Engineer: What sort of surface does this 66-residue minibinder cover on its target, dehydroascorbate reductase from flowering plants?

The target sequence, possibly just one domain, is: MTRGSKLFPSFVKFLKSKDPSDGTEQALLDELNTLEEHLKAHGPYVGGEKISAADLSLAPKLFHLEVALGHFKNWTIPESLSHVKNYMKVR

The starting binder is: QSALERAFRRLERELLAEGQPELARILRRAYEKYAAMAGDDPEASRFFAADLKQFVPILREVKAGQ

Predicted complex (target, then binder):
Amino acid sequence: MTRGSKLFPSFVKFLKSKDPSDGTEQALLDELNTLEEHLKAHGPYVGGEKISAADLSLAPKLFHLEVALGHFKNWTIPESLSHVKNYMKVR
Amino acid sequence: QSALERAFRRLERELLAEGQPELARILRRAYEKYAAMAGDDPEASRFFAADLKQFVPILREVKAGQ
Repeated sequence: MTRGSKLFPSFVKFLKSKDPSDGTEQALLDELNTLEEHLKAHGPYVGGEKISAADLSLAPKLFHLEVALGHFKNWTIPESLSHVKNYMKVR
Repeated sequence: QSALERAFRRLERELLAEGQPELARILRRAYEKYAAMAGDDPEASRFFAADLKQFVPILREVKAGQ
């Protein structure tokens, strides 16, 4: 729960940004890196081996992020964030 | 018909009625990912329906700011 709490606001700020140098992309990447480290250490799901309430909160926000940023910014989650990318695959 | 599907169909209809087929397509792509994850689980369906409803105002705001 808490680990993803800044992810969605950071996504919305980047999505609305009109200045590529305003730091909003990096702020979002920082949150995604935090999530990547969590999933690497404790995954494959937010709470461990099984889907939990934390995943029901987090997964849709990642889907929103990918679809909206793909469309409006032509932006995708970096391939180096492999645990995040795997998490977002149909499970 | 799940809660997620009902929410998606209503919101898609609203966006199309507003002349926003672009936003409706974005919503459908998100819905497809939600539906794949929710499967037959009614609790997941209800959670994802709520998140889908919250997504639409964000899309409208971004589109209006273009």

Analyst: A mostly helical, largely nonpolar one. On the target, L56, P60, F63, V67 and F72 form a strip punctuated by H64 and H71, beside a patch running from F8 to K18. The binder covers it with helices 2 and 3. Every structure and outcome here is a computed prediction, and none is measured.

Engineer: Each step starts from the best binder so far, the working design. Were it to carry E22Y, how would it fare?

Analyst: Far worse, by prediction. The binder's E22, on helix 2, rests against the target's H71 and hydrogen bonds to it. With tyrosine there, no reliable bound arrangement emerges. The bulky ring may be unable to stand in for the carboxylate, but there are no new contacts to confirm that.

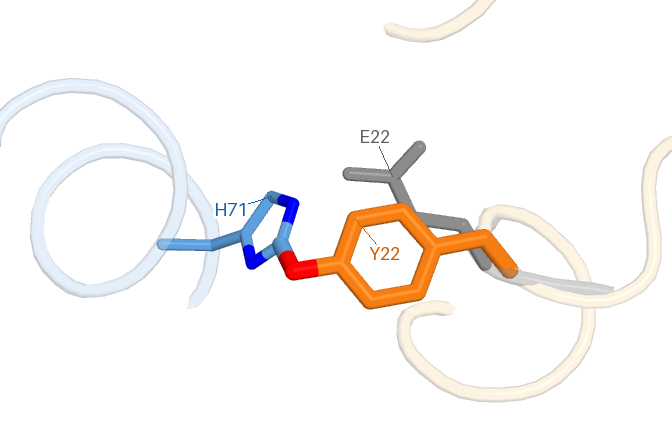
E22Y beside the target's H71, with the old side chain in gray, the new in orange and target residues in blue. These views use one predicted model apiece and draw its polar contacts as dashes; the discussion ignores those that don't recur across predictions.

Engineer: Does the F48A variant show enhanced affinity over the working design?

Analyst: Yes, predicted affinity is enhanced. F48 on helix 3 lies against the target's L56 and P60, whereas alanine only grazes P60. The binder's M37 leaves target A59, but its E43 reaches target L56, and its K33 meets target V67 and forms a salt bridge with E66. Removing the ring may let the helices settle better. F48A is carried forward.

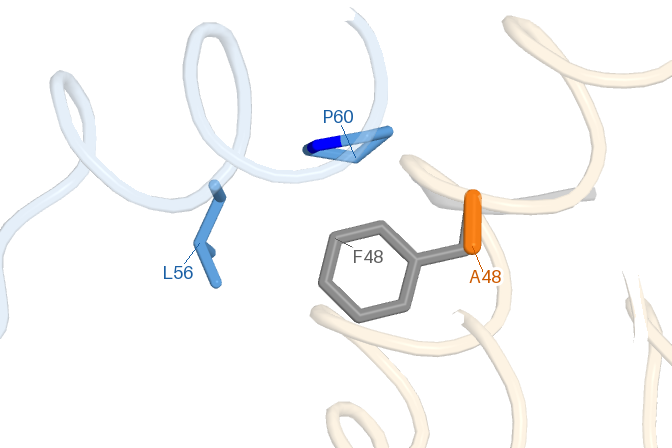
F48A with the target's L56 and P60.

Engineer: How would you characterise the impact of A48V with L59Q on the bound state?

Analyst: The modelled bound state is greatly destabilised. Both are on helix 3. Valine skims the target's P60 just as alanine does, while position 59 goes from brushing target F72 to packing and hydrogen bonding with H64. Burying a polar amide may cost more than that bond returns, though the two mutations cannot be judged separately.

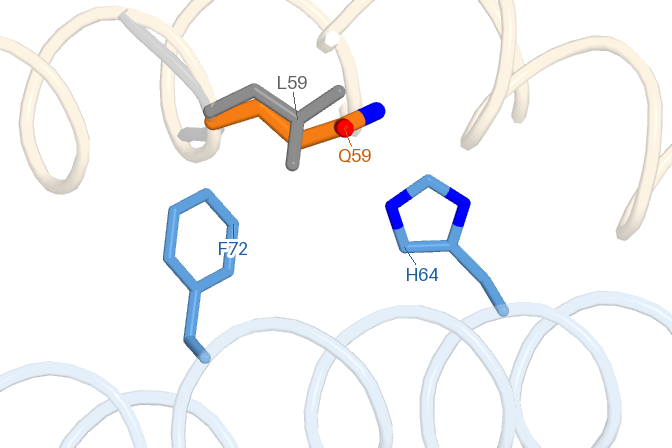
L59Q with the target's H64 and F72.

Engineer: Does binding get worse or better with A30H and A44G?

Analyst: Much worse, the predictions say. A30 on helix 2 hardly reaches target V67, and A44 on helix 3 just brushes target L56. The variant finds no dependable placement, so contacts cannot explain the loss. Histidine could crowd the interface, and glycine could loosen its helix.

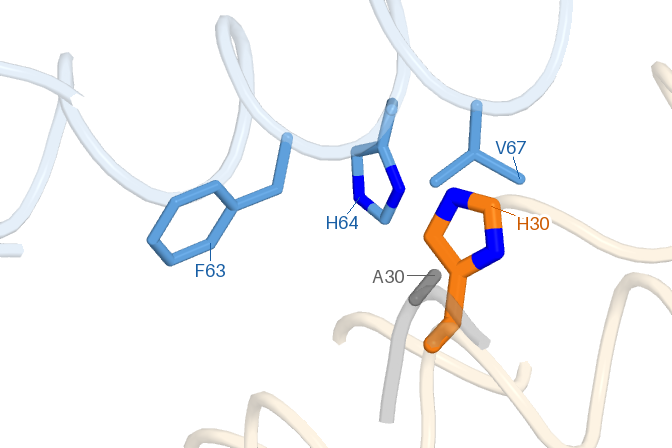
A30H with the target's F63, H64 and V67.

Engineer: How does A30S with D51S fare against the working design?

Analyst: It is predicted to fare far better. Where A30 only skims the target's V67, serine hydrogen bonds to H64. On helix 3, S51 stays against target P60 and gives up aspartate's salt bridge to K61, but bonds to H64 through its side chain, where D51 has a backbone bond. The binder's F47 and I58 also gain target S57 and V12, respectively.

Small hydroxyls plausibly suit a histidine, whose ring can both donate and accept hydrogen bonds. The credit belongs to the pair, and both join the working design.

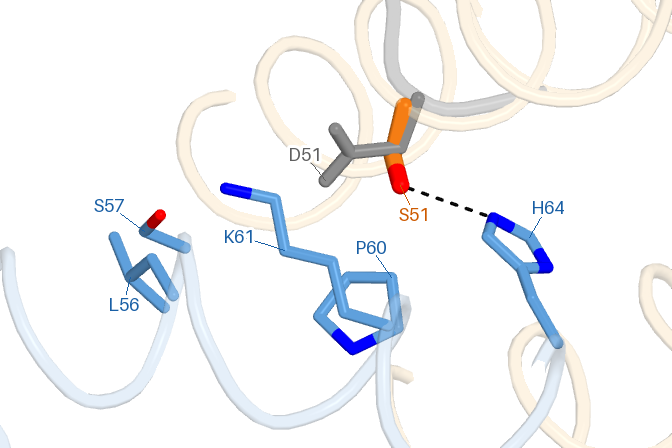
D51S with the target's L56, S57, P60, K61 and H64.

Engineer: What consequence does S30V have for binding?

Analyst: Computed binding becomes much weaker. Valine presses against the target's H64 and V67 but cannot make serine's hydrogen bond to H64, and the binder's S51 loses its bond to that histidine too. This step isolates position 30, and suggests that nonpolar contact is a poor substitute for the small hydroxyl.

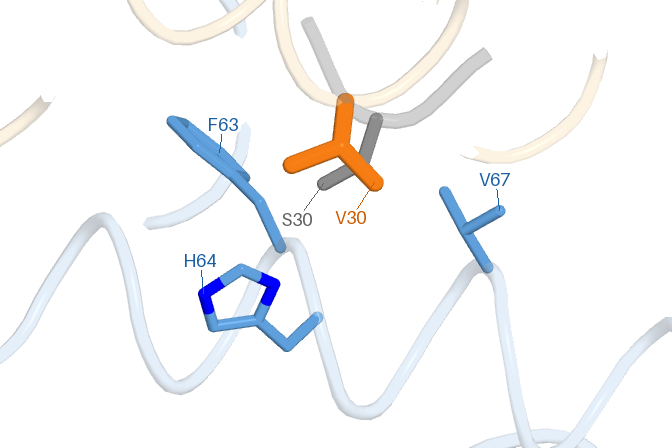
S30V with the target's F63, H64 and V67.

Engineer: Were the binder to carry R29K, how would it fare?

Analyst: It is expected to do worse than the working design. Arginine and lysine both lie against target V67 from helix 2, and both are positive. The binder's I26 even gains contact with V67, so the contacts leave this decline unexplained.

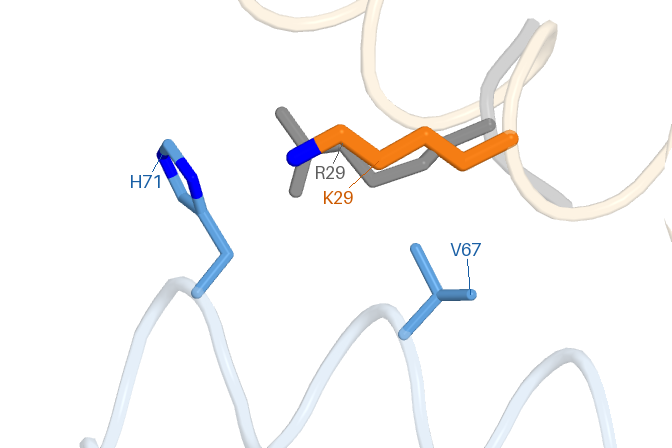
R29K with the target's V67 and H71.

Engineer: Does I26E with D41E enhance affinity?

Analyst: No, predicted affinity is comparable. Position 26 on helix 2 moves from the target's H71 and F72 to V67. Loop position 41, previously without a steady partner, reaches target I51 and L56. The binder's E22 loses target H71, which its L23 now touches. Gains and losses seem to cancel in a shifted fit, and neither mutation is kept.

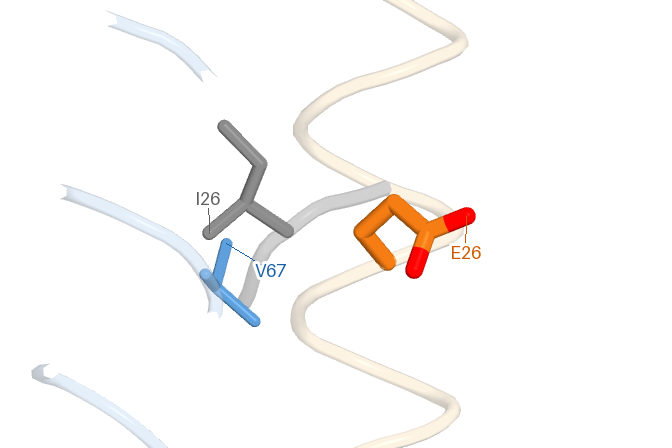
I26E with the target's V67, the old binder laid onto the new pose.

Engineer: What is the impact of E22D on the bound state?

Analyst: It is destabilised in the model. Glutamate packs and hydrogen bonds with target H71, while aspartate scarcely reaches it. The charge is the same, so the likely problem in this design is a side chain one carbon shorter. The binder's F47 and I58 also lose target S57 and V12.

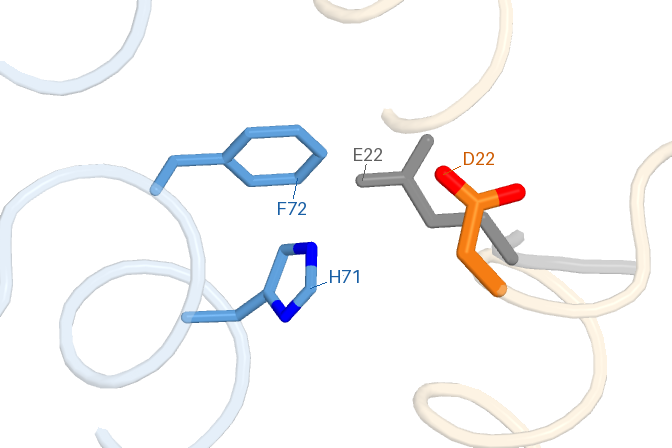
E22D with the target's H71 and F72.

Engineer: Is binding worse or better with F55W?

Analyst: Far worse, as modelled. F55 on helix 3 sits against the target's H64 and A68. Tryptophan keeps both, adds target F11 and L15, and hydrogen bonds to H64, while the binder's F47 loses target S57. The added contacts do not explain the result; perhaps the larger ring wedges the surfaces apart.

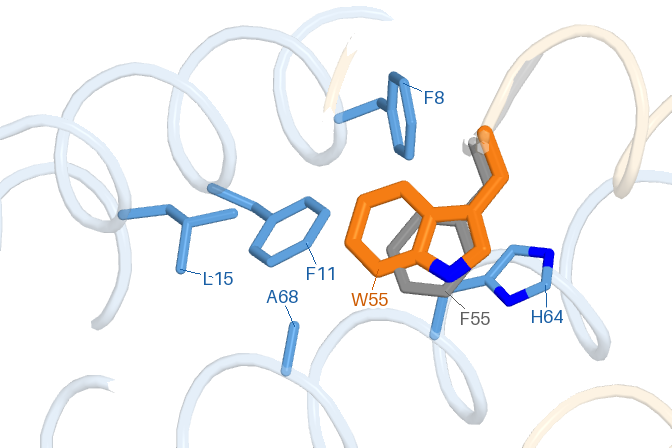
F55W with the target's F8, F11, L15, H64 and A68.

Engineer: Briefly, how does S30N with F55L compare with the working design?

Analyst: It fares far worse in the predictions. N30 touches target V67 without serine's bond to H64, and L55 keeps target H64 but loses A68. The binder's S51 also loses its bond to H64, and its Y34 forms one instead. Either the disrupted serine pair or the missing ring could be responsible.

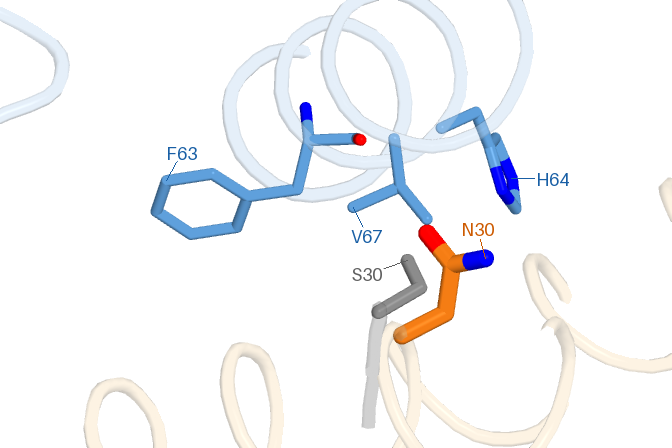
S30N with the target's F63, H64 and V67.

Engineer: What do A48P and L52I together do to binding?

Analyst: Predicted binding becomes weaker. Proline makes fuller contact with target P60 than alanine does, but position 52 draws back from target H64, and the binder's E43 loses target L56. Both mutations lie in helix 3, which proline may distort because it lacks a backbone hydrogen bond donor. This step cannot apportion the blame.

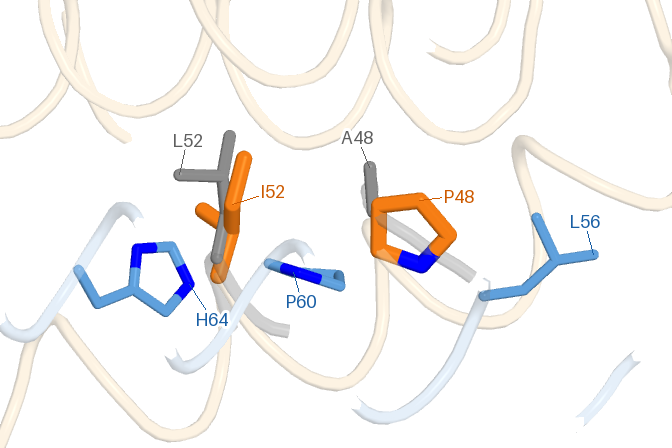
A48P and L52I with the target's L56, P60 and H64.

Engineer: How would a binder carrying E61L fare?

Analyst: Much worse than the working design, by prediction. E61 on helix 3 lies along the target's K16 and forms a salt bridge with it. Leucine has no lasting contact with the target. Since nothing else changes, that charge pair probably matters considerably.

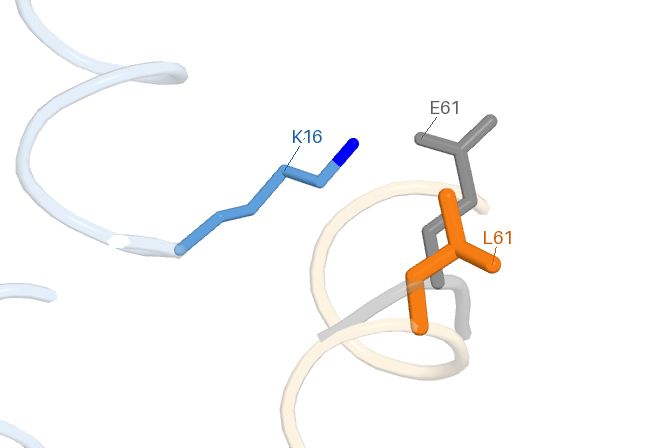
E61L with the target's K16.

Engineer: Does the variant with A48Y and G65Y show enhanced affinity?

Analyst: No, computed affinity is greatly diminished. Y48 puts a ring back against the target's L56 and P60, where alanine makes only slight contact. Y65, at the end of helix 3, keeps the backbone bond to target K18 and adds contact with K16. The binder's S30 and S51 both lose their bonds to target H64, which its Y34 takes up. Bulk at 48 may unseat the serines, though Y65 could contribute.

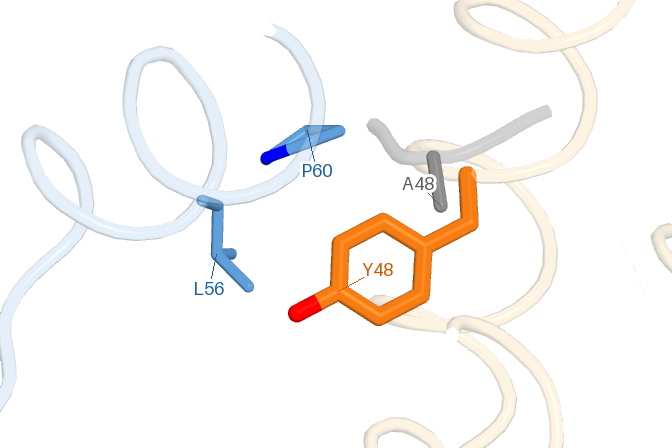
A48Y with the target's L56 and P60.

Engineer: How do I26H and S30M affect the bound state?

Analyst: They are predicted to destabilise it severely. In the working design, I26 covers the target's H71 and F72, and S30 bonds to target H64. The variant has no trustworthy bound structure to inspect. A long methionine without a hydroxyl may fit poorly at 30, but that remains a guess.

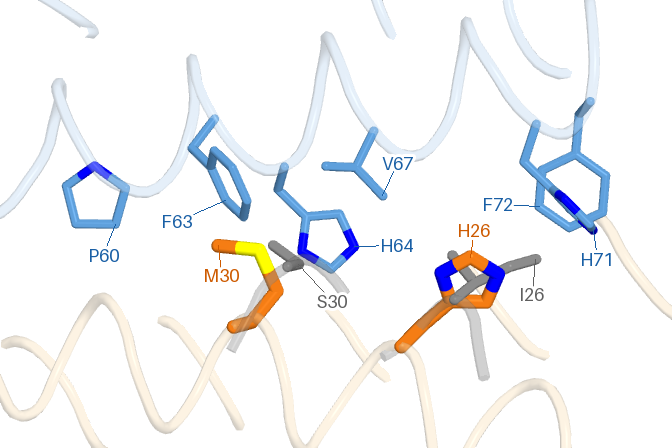
S30M and I26H with the target's P60, F63, H64, V67, H71 and F72.

Engineer: Do L52R and I58F make binding worse or better?

Analyst: Far worse, according to the model. Arginine only grazes target H64, against which leucine sits snugly. Further along helix 3, position 58 trades target F8 for F11, L15 and K16 while keeping V12, and the binder's E61 stops packing against K16. The ring may crowd that lysine, or the new charge may be poorly accommodated.

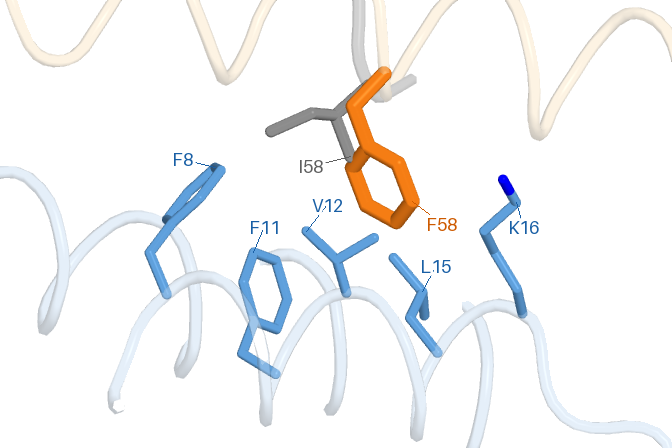
I58F with the target's F8, F11, V12, L15 and K16.

Engineer: How does I26V with Y34L fare by comparison with the working design?

Analyst: It is predicted to fare better. On helix 2, V26 keeps target H71 and lets go of F72. Position 34 keeps target P60 and F63 while exchanging A59 for H64, and the binder's M37 gains target P60. Leucine may fit beside H64 without competing for its hydrogen bonds, as tyrosine appears to in several variants. Neither mutation is tested alone, and both are carried forward.

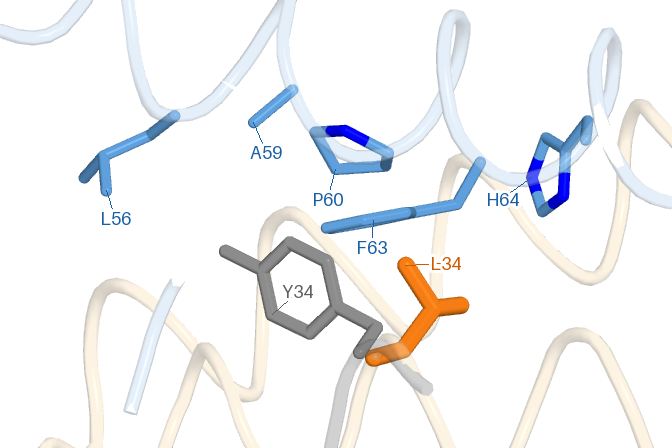
Y34L with the target's L56, A59, P60, F63 and H64.

Engineer: What consequence does E22D with A44K have?

Analyst: Expected binding is essentially unchanged. Here aspartate retains glutamate's packing and hydrogen bond with target H71, so the shorter side chain can reach in some settings. K44 lies against target L56, which alanine merely brushes. Elsewhere, the binder's V26 and F55 gain target V67 while its S30 and K33 lose it. These shifts may balance, and the working design stays.

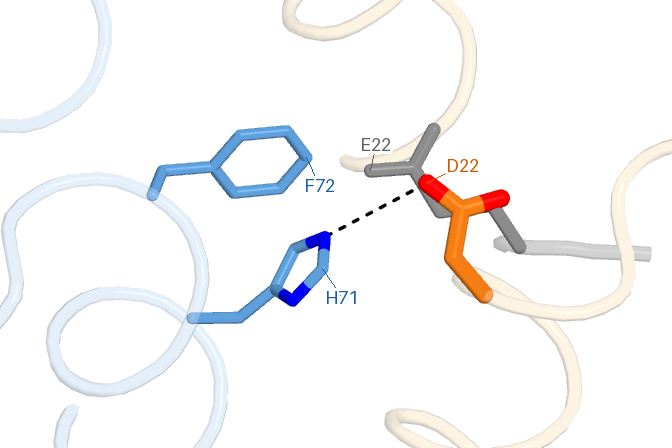
E22D with the target's H71 and F72.

Engineer: Which design is best overall?

Analyst: The one carrying I26V, S30, L34, A48 and S51 in place of the starting residues, that is, the mutations I26V, A30S, Y34L, F48A and D51S. It is predicted to bind far better than the starting binder, with a confidently modelled interface.

Its sequence is: QSALERAFRRLERELLAEGQPELARVLRRSYEKLAAMAGDDPEASRFAAASLKQFVPILREVKAGQ

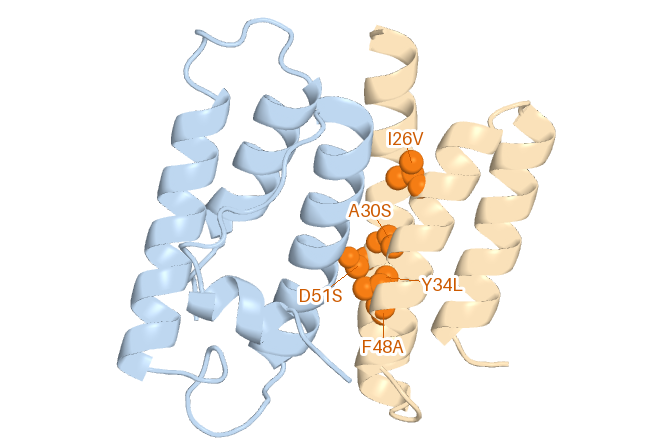
The whole final complex, with the target in pale blue, the binder in pale orange and side chains that differ from the start as orange spheres.

Engineer: So what does this target want from a binder?

Analyst: The predictions favor small hydroxyls at binder positions 30 and 51, both bonding to target H64, with L34 and F55 packed around that histidine. They favor alanine at 48 near target P60, and moderate nonpolar side chains at 26 and 58. Toward the edges, they favor an acid at 22 that reaches target H71, arginine over lysine at 29, and glutamate at 61 opposite target K16. The binder's K33, M37, F47 and V62 also line the interface, though no step tests them.

They disfavor larger side chains at 30, a ring at 22 or 48, tryptophan at 55, and losing the charge at 61. Glutamine at 59, arginine at 52, phenylalanine at 58 and proline at 48 also look unfavorable, though each appears only alongside another mutation. On this surface, added bulk often makes new contacts while weakening predicted binding.